# Nanobody designs against a Streptomycetaceae DUF4280 domain-containing protein

Target sequence: MGRLVVHGAAVTCSFGQGGPVPLTVLREDATAQGGPIATVADAVPLVNIPSFGVCVSPENPAVNATLESLGVLTPQPCVPVVSGPWEPGSPTVLVAGVPALTDASMCGCVWEGEITIVTAGQVATEVAG

Starting nanobody, numbered sequentially like the target: QVQLVESGGGLVQAGGSLRLSCAASGSTFSDLVMGWYRQAPGKQRDFLAVIYILGFTYYADSVKGRFTISRDNAKNTAYLQMNSLKVEDTAVYYCAAFDFNDPLTIYWGQGTQVTVSS

Predicted starting complex, target first:
């Protein structure tokens, strides 16, 4: 059970220190109330998924290097490179053949951050998943 | 306001090399996180490489070992050295940047065409 996610949905990263930031959906093949429907493919860094500001992950090599140079892990700029698409996608709603995103979907960044959806950007449409 | 201008694109045979340049103005260059993306016809723009303000780099798996991102802060320029080019590298290549103090504002260049012939 989850809500369809649209352009402007609020997303967050477990290693980010700012609040939620807006997801961008560029394709307008299908819309819901609130805007274009997001899919599992809307995971391109700085195109779909914006920077979460800074990253504090010790798995981020730029962060990790600060331990040697500064004696303490120090936040570095976030570039949200993901390790895979959002999962799970909707089992029933497709946009141009690609599963739609639900507010239960998540993806990971390459530095072990968990990227999750805080608000779907619309409340009218719930789907399985 | 940051402005980015790419150059160095063109036609090259498979197996060849090109170096792309991205000249930046309108901000302190040493505060910019710089990146390269590409967009093939009919596809979404894809991430290729990023260089952090302290020089650390990360690459997409599809180009790792063939492409190298670098920066020259004295010239306010980032580079993408592309070696062992393949036909599937044909795309418009975009430079991207953000100031680490304002990471929600992403600046994009206009793009430069790279065409790899067999």
């Amino acid at each position: 059970m989850g809500r369809l996610v649209v352009h402007g949905a609020a997303v967050t990263c477990s290693f980010g220190q700012g609040g939620p930031v807006p997801l961008t959906v560029l394709r307008e093949d299908a819309t819901a109330q609130g805007g274009p429907i997001a899919t599992v493919a809307d995971a391109v860094p700085l195109v779909n998924i914006p920077s979460f500001g800074v990253c504090v992950s010790p798995e981020n090599p730029a962060v990790n290097a600060t331990l040697e140079s500064l004696g303490v892990l120090t936040p570095q700029p976030c570039v949200p490179v993901v390790s895979g698409p959002w999962e799970p996608g909707s089992p029933t709603v497709l946009v141009a053949g690609v599963p739609a995103l639900t507010d239960a979907s998540m993806c990971g960044c390459v530095w072990e951050g968990e990227i999750t959806i805080v608000t779907a950007g619309q409340v009218a449409t719930e789907v399985a998943g | 306001q940051v402005q980015l201008v790419e150059s160095g694109g063109g036609l090259v045979q498979a197996g060849g090399s090109l170096r792309l340049s991205c000249a930046a103005s309108g901000s302190t260059f040493s505060d910019l996180v710089m990146g390269w993306y590409r967009q093939a016809p009919g596809k979404q723009r894809d991430f290729l490489a990023v260089i952090y303000i302290l020089g650390f780099t990360y690459y997409a798996d599809s180009v790792k070992g063939r492409f190298t991102i670098s920066r020259d802060n004295a010239k306010n320029t980032a580079y993408l050295q592309m070696n062992s080019l393949k036909v599937e590298d044909t795309a418009v290549y975009y430079c991207a940047a953000f100031d680490f103090n304002d990471p929600l504002t992403i600046y994009w260049g206009q793009g430069t065409q790279v065409t790899v012939s067999s």

All structures and binding effects described here are predicted by computation, not measured.

## Y52S, F56M and Y58I

Together, Y52S, F56M and Y58I in the binder's CDR2 are predicted to be strongly deleterious. In the starting design, Tyr52 rests on the target's Ala62, Pro77 and Val79, Phe56 on Pro61 and Ala62, and Tyr58 on Val81, Val110 and Trp111. The variant has no reliable modelled pose. Stripping the aromatic cover from this nonpolar surface is a plausible cause, though the swaps cannot be separated.

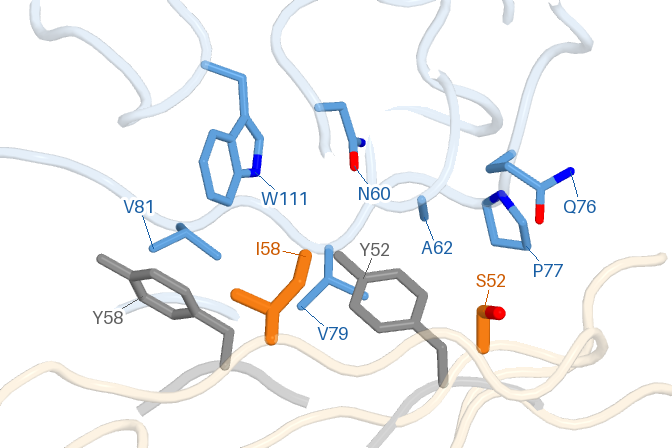
Y58I and Y52S near target Ala62, Pro77, Val81 and Trp111, with old side chains gray, new ones orange and target residues blue. Only one of the repeated predictions is pictured each time, with dashes for its possible hydrogen bonds; the discussion ignores those that don't recur across predictions.

## Y58F, F98Y and L104Y

With Y58F in CDR2 and F98Y and L104Y in CDR3, predicted binding is weaker. Phe58 keeps the tyrosine's partners, while Tyr104 trades target Ser51 for Val21 and Gly53. Tyr98 retains target Pro77 but loses Leu46 and Val79, so its added hydroxyl may sit poorly among these hydrocarbon side chains. The starting sequence remains the working design.

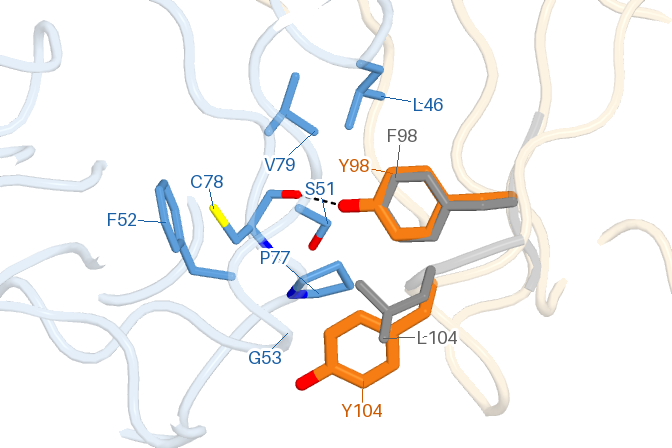
F98Y and L104Y beside target Leu46, Ser51, Gly53, Pro77 and Val79.

## F56I, F100L and I106L

Combining F56I in CDR2 with F100L and I106L in CDR3 makes predicted binding much weaker. Each new side chain keeps its predecessor's target partners: Pro61 and Ala62 for Ile56, Pro77 for Leu100, and Leu46 for Leu106. Elsewhere, binder Phe98 leaves target Leu46, and framework Gln44 loses Ala41 and Val44. These changes do not readily explain so large a drop.

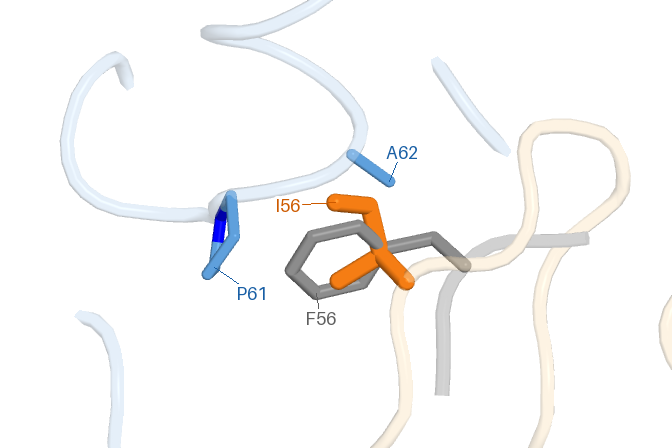
F56I next to target Pro61 and Ala62.

## L54H

The CDR2 swap L54H is predicted to be highly deleterious on its own. Leu54 only grazes target Gln76, and His54 only grazes Ala62, but the whole pose shifts. The binder's Val33 and Tyr52 come off target Pro77, and Tyr58 comes off Trp111. The cost therefore seems indirect, with a peripheral residue disturbing packing elsewhere.

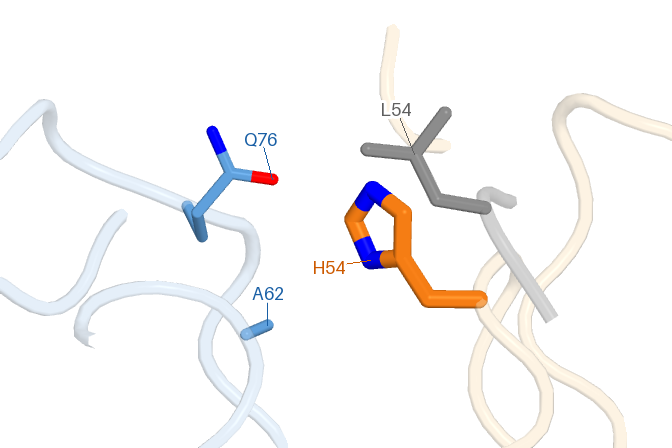
L54H with target Ala62 and Gln76.

## P103L

P103L, in CDR3, leaves predicted binding about the same. Leucine keeps the proline's contact with target Gly53 and also reaches Pro77, while binder Tyr52 loses Pro77. The gain and loss may offset each other, and the working design keeps its proline.

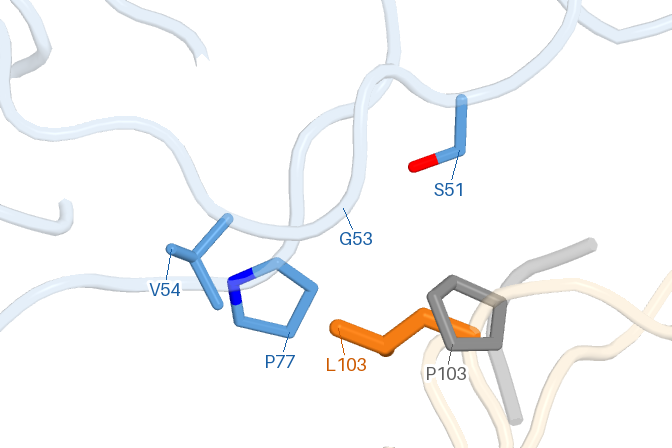
P103L among target Ser51, Gly53, Val54 and Pro77.

## Y52F and Y58N

Pairing Y52F with Y58N in CDR2 carries a large predicted penalty. Phe52 stays on target Val79 but exchanges Ala62 and Pro77 for Trp111. Asn58 hardly reaches Val81, Val110 and Trp111, the target patch that tyrosine covers. A short polar amide is a poor substitute for a broad ring there, although either swap could contribute.

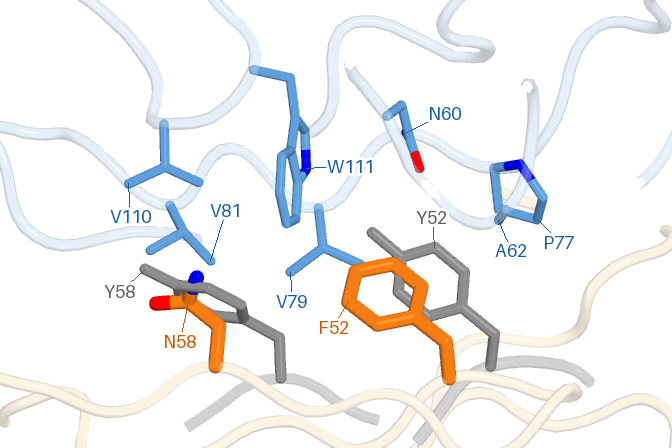
Y52F and Y58N near target Ala62, Pro77, Val79, Val81, Val110 and Trp111.

## Y52S and I106L

For Y52S with I106L, predicted binding is far weaker. The model cannot place this binder with confidence. Serine is too short to span target Ala62, Pro77 and Val79 as Tyr52 does, while leucine changes the branching against Leu46. Each swap has already appeared in a much weaker design, so neither can be singled out.

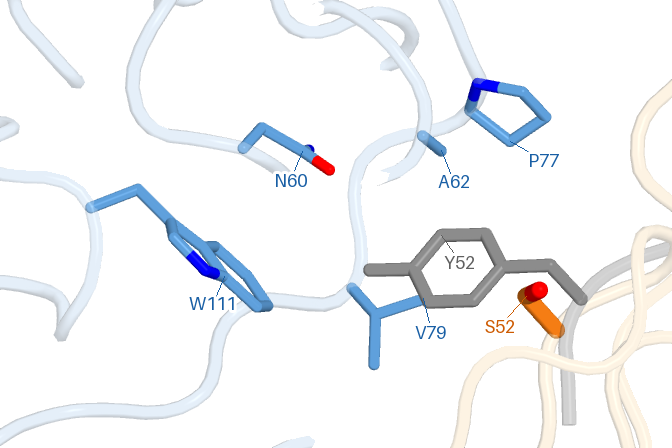
Y52S facing target Ala62, Pro77 and Val79.

## F56S

Alone, F56S is predicted to be strongly deleterious. Serine still touches Ala62 in the target's helix but gives up Pro61. Framework Tyr37 also loses its hydrogen bond to the backbone of target Pro45. The helix probably needs more nonpolar surface from position 56 than serine offers.

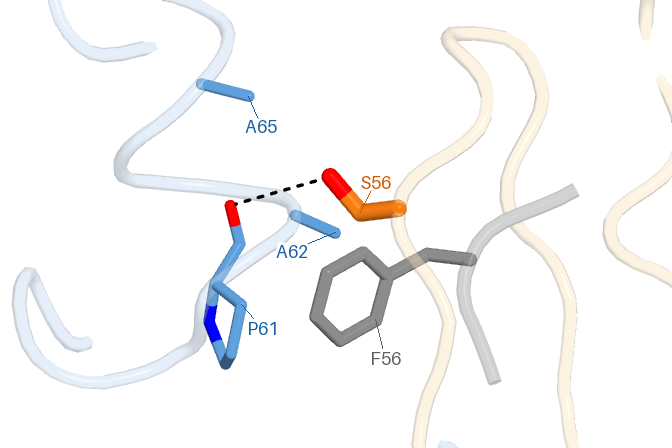
F56S beside target Pro61, Ala62 and Ala65.

## V33I and P103G

The predicted effect of V33I in CDR1 with P103G in CDR3 is neutral. Ile33 sits on target Pro77 as valine does, while Gly103 lets go of Gly53 and finds no lasting partner. Binder Tyr52 gains a hydrogen bond to the backbone of target Pro77, but Phe98 loses Pro77 and Val79. These changes may cancel, and neither swap is kept.

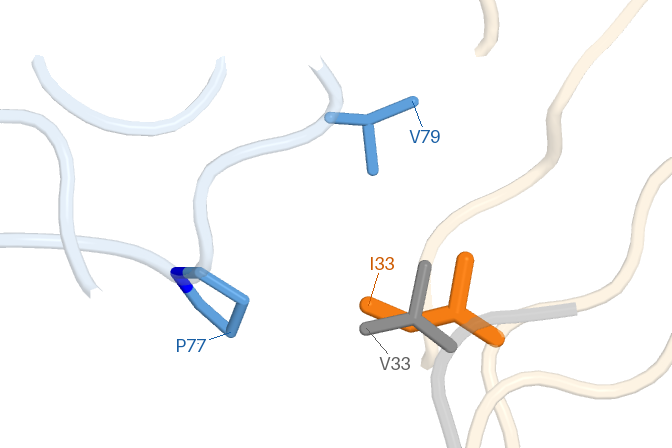
V33I near target Pro77 and Val79.

## F100K

F100K, in CDR3, is predicted to be beneficial and enters the working design. Lysine lies against target Pro77, as phenylalanine does, with no salt bridge seen. Binder Phe56 gains target Ala65 and Pro103 gains Val54, although Tyr37 loses its hydrogen bond to Pro45. The contacts give no clear reason for the benefit; perhaps lysine's flexible chain covers the proline while its charge stays in water.

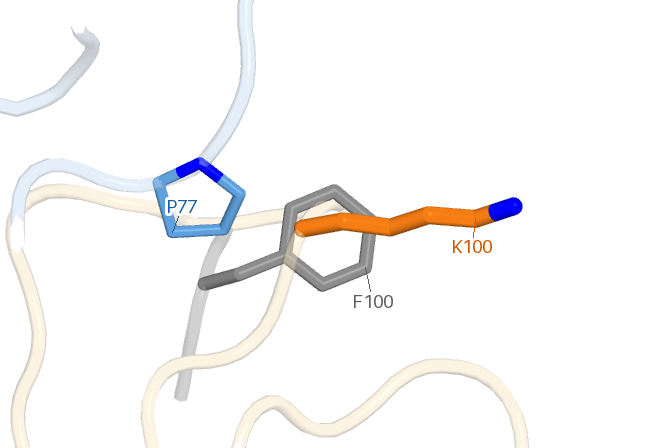
F100K alongside target Pro77.

## F98L and L104F

Adding F98L and L104F in CDR3 makes predicted binding stronger again, and both join the working design. Leu98 touches target Ser51 in place of Leu46, Pro77 and Val79. Phe104 extends the leucine's contact with target Gly53 to Val21 and Phe52, and framework Tyr37 recovers its hydrogen bond to Pro45. Either the smaller side chain at 98 or the broader one at 104 could help the loop settle.

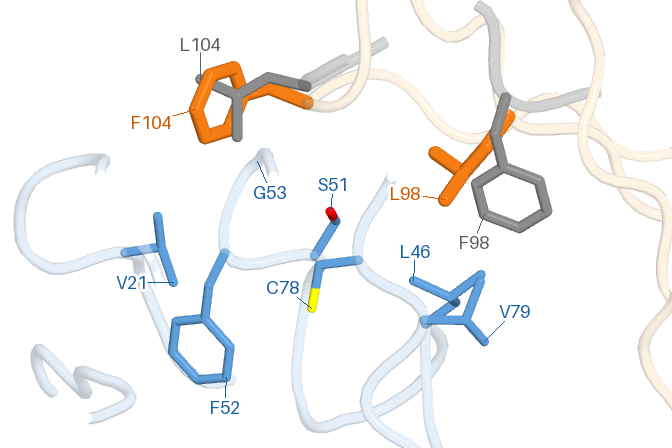
L104F and F98L with target Val21, Leu46, Ser51, Phe52, Gly53 and Val79.

## Y52L, F56H and Y58S

The CDR2 set Y52L, F56H and Y58S is predicted to be severely deleterious. No dependable pose emerges. In the working design, Tyr52 touches target Ala62 and hydrogen-bonds to Trp111, Phe56 covers the helix, and Tyr58 covers Val81, Val110 and Trp111. Leucine cannot make that side-chain bond, and histidine and serine are more polar than the residues they replace, so several losses may add up.

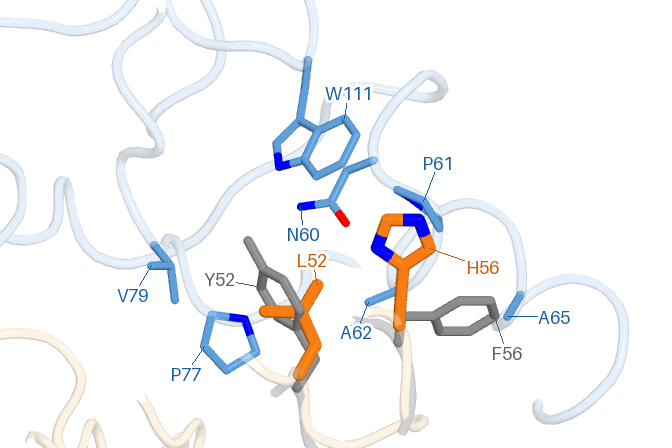
Y52L and F56H near target Pro61, Ala62, Ala65 and Trp111.

## I53L, F56P and I106D

I53L and F56P in CDR2, with I106D in CDR3, are jointly predicted to be beneficial and are carried forward. Pro56 keeps the phenylalanine's hold on target Pro61, Ala62 and Ala65, and binder Leu54 now meets Ala65 and Thr66. Leu53 eases away from target Pro77 and Asp106 from Leu46, which framework Trp108 picks up. Proline's compact, rigid ring may seat CDR2 against the helix, but no design tests it alone.

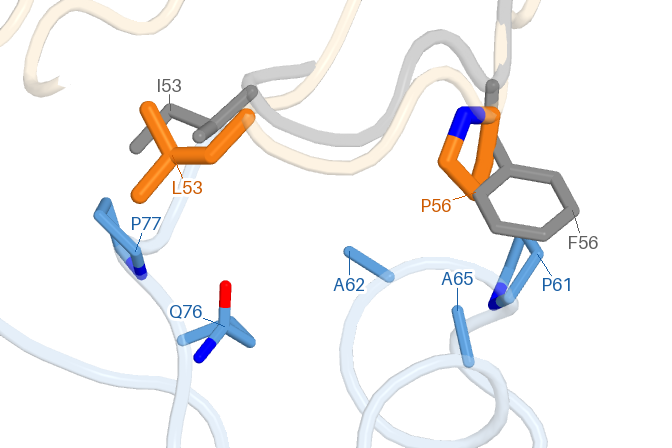
F56P and I53L beside target Pro61, Ala62, Ala65, Gln76 and Pro77.

## L54Y

Predicted binding is essentially unchanged by L54Y. Tyrosine keeps target Thr66, leaves Ala65 and reaches Ser69 and Leu70. There seems to be room for a ring here, so bulk alone is unlikely to explain the earlier histidine result, though CDR2 has since changed. Leu54 stays.

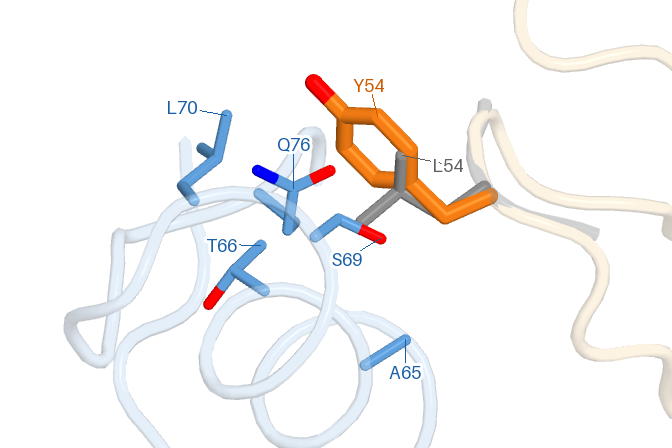
L54Y along target Ala65, Thr66, Ser69 and Leu70.

## Y52E, K100T and P103I

A design carrying Y52E, K100T and P103I has much weaker predicted binding. Its placement on the target is uncertain. Before the swaps, Tyr52 touches target Ala62 and Lys100 just brushes Pro77, while Pro103 lies on Gly53 and Pro77 with a backbone hydrogen bond to Ser51. A charged glutamate by the nonpolar Ala62 is a reasonable suspect, but the other swaps may share the cost.

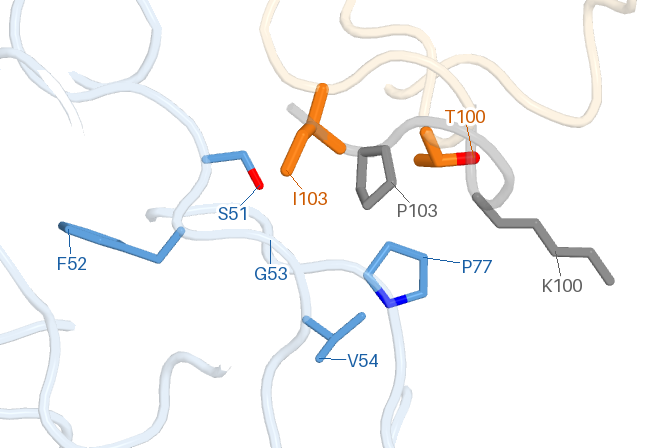
P103I and K100T near target Ser51, Gly53 and Pro77.

## L53N and P103L

L53N with P103L is predicted to be neutral, and neither is adopted. Asn53 gives up the leucine's faint contact with target Gln76 and Pro77. Leu103 keeps Gly53 and Pro77 but lacks the backbone hydrogen bond to Ser51. Binder Tyr52 regains target Pro77 and hydrogen-bonds to its backbone, which may compensate.

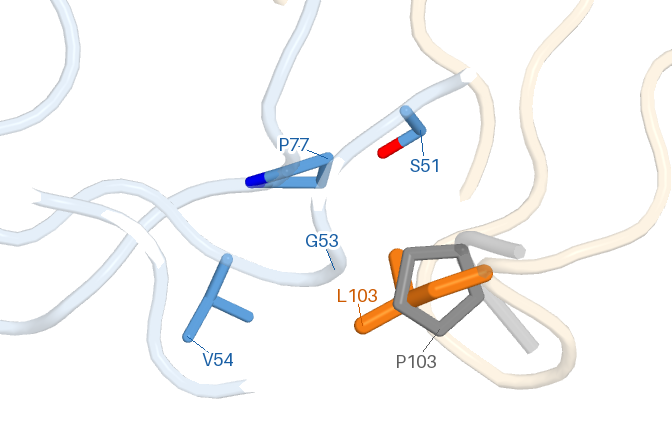
P103L with target Ser51, Gly53, Val54 and Pro77.

## F104L

The reversion F104L makes little predicted difference, and Phe104 is retained. Phenylalanine touches target Gly18, Val21, Phe52 and Gly53, whereas leucine reaches only Gly53. The wider footprint apparently adds little here. That hints at F98L as the source of the pair's earlier gain, though other swaps have intervened.

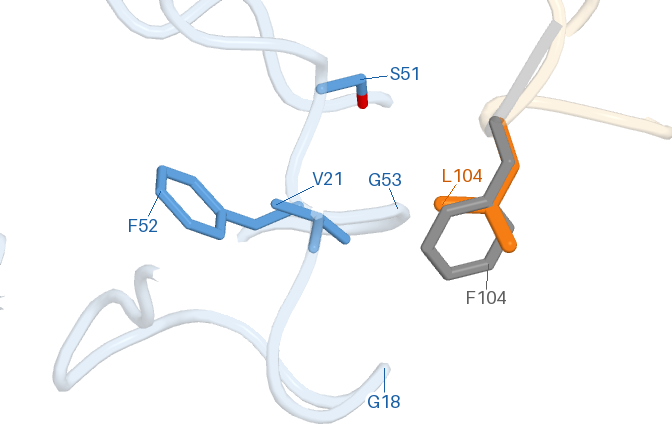
F104L beside target Gly18, Val21, Phe52 and Gly53.

## The resulting design

The best design overall carries I53L, F56P, F98L, F100K, L104F and I106D. Its predicted binding is far stronger than that of the starting nanobody, and its interface is modelled with confidence.

Final sequence: QVQLVESGGGLVQAGGSLRLSCAASGSTFSDLVMGWYRQAPGKQRDFLAVIYLLGPTYYADSVKGRFTISRDNAKNTAYLQMNSLKVEDTAVYYCAALDKNDPFTDYWGQGTQVTVSS

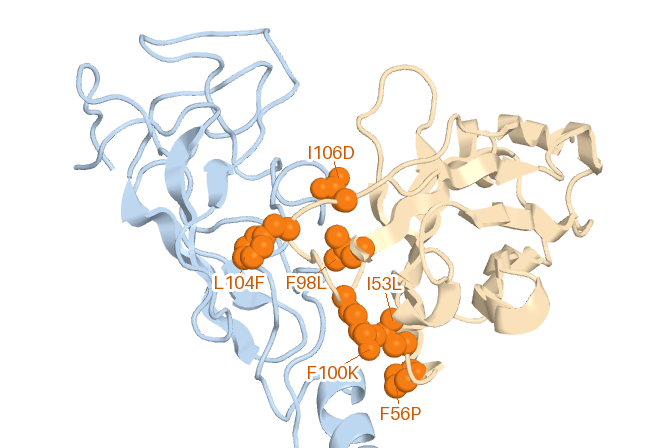
The whole final complex, with the target pale blue, the binder pale orange and side chains that differ from the start as orange spheres.

## What the predictions favor

The predictions favor a largely nonpolar binding face. The binder's framework residues Tyr37, Gln44, Arg45, Phe47 and Trp108 cover the target loop from Val44 to Asn48, with hydrogen bonds from Tyr37 to the Pro45 backbone and from Gln44 to Asn48. None of them is varied, so their importance is inferred from contacts alone.

In CDR2, keep Tyr52 by target Ala62 and Tyr58 over Val81, Val110 and Trp111. Every design that replaces either has weaker predicted binding, although always with other swaps present. Against the target helix, the favored pairing is proline at 56 with leucine or tyrosine at 54. Avoid Ser56 and His54, each predicted to be strongly deleterious alone in the starting design. Nonpolar character at 56 is no guarantee, since methionine and isoleucine both appear in much weaker combinations.

In CDR3, lysine in place of Phe100, beside target Pro77, is the only predicted gain traced to a single swap. Leucine is favored at 98, near target Leu46 and Ser51, while tyrosine there appears only in a weaker design. Aspartate is accommodated at 106. Binder positions 33, 53, 103 and 104 look more forgiving, and reaching additional target residues from 103 or 104 does not by itself strengthen predicted binding.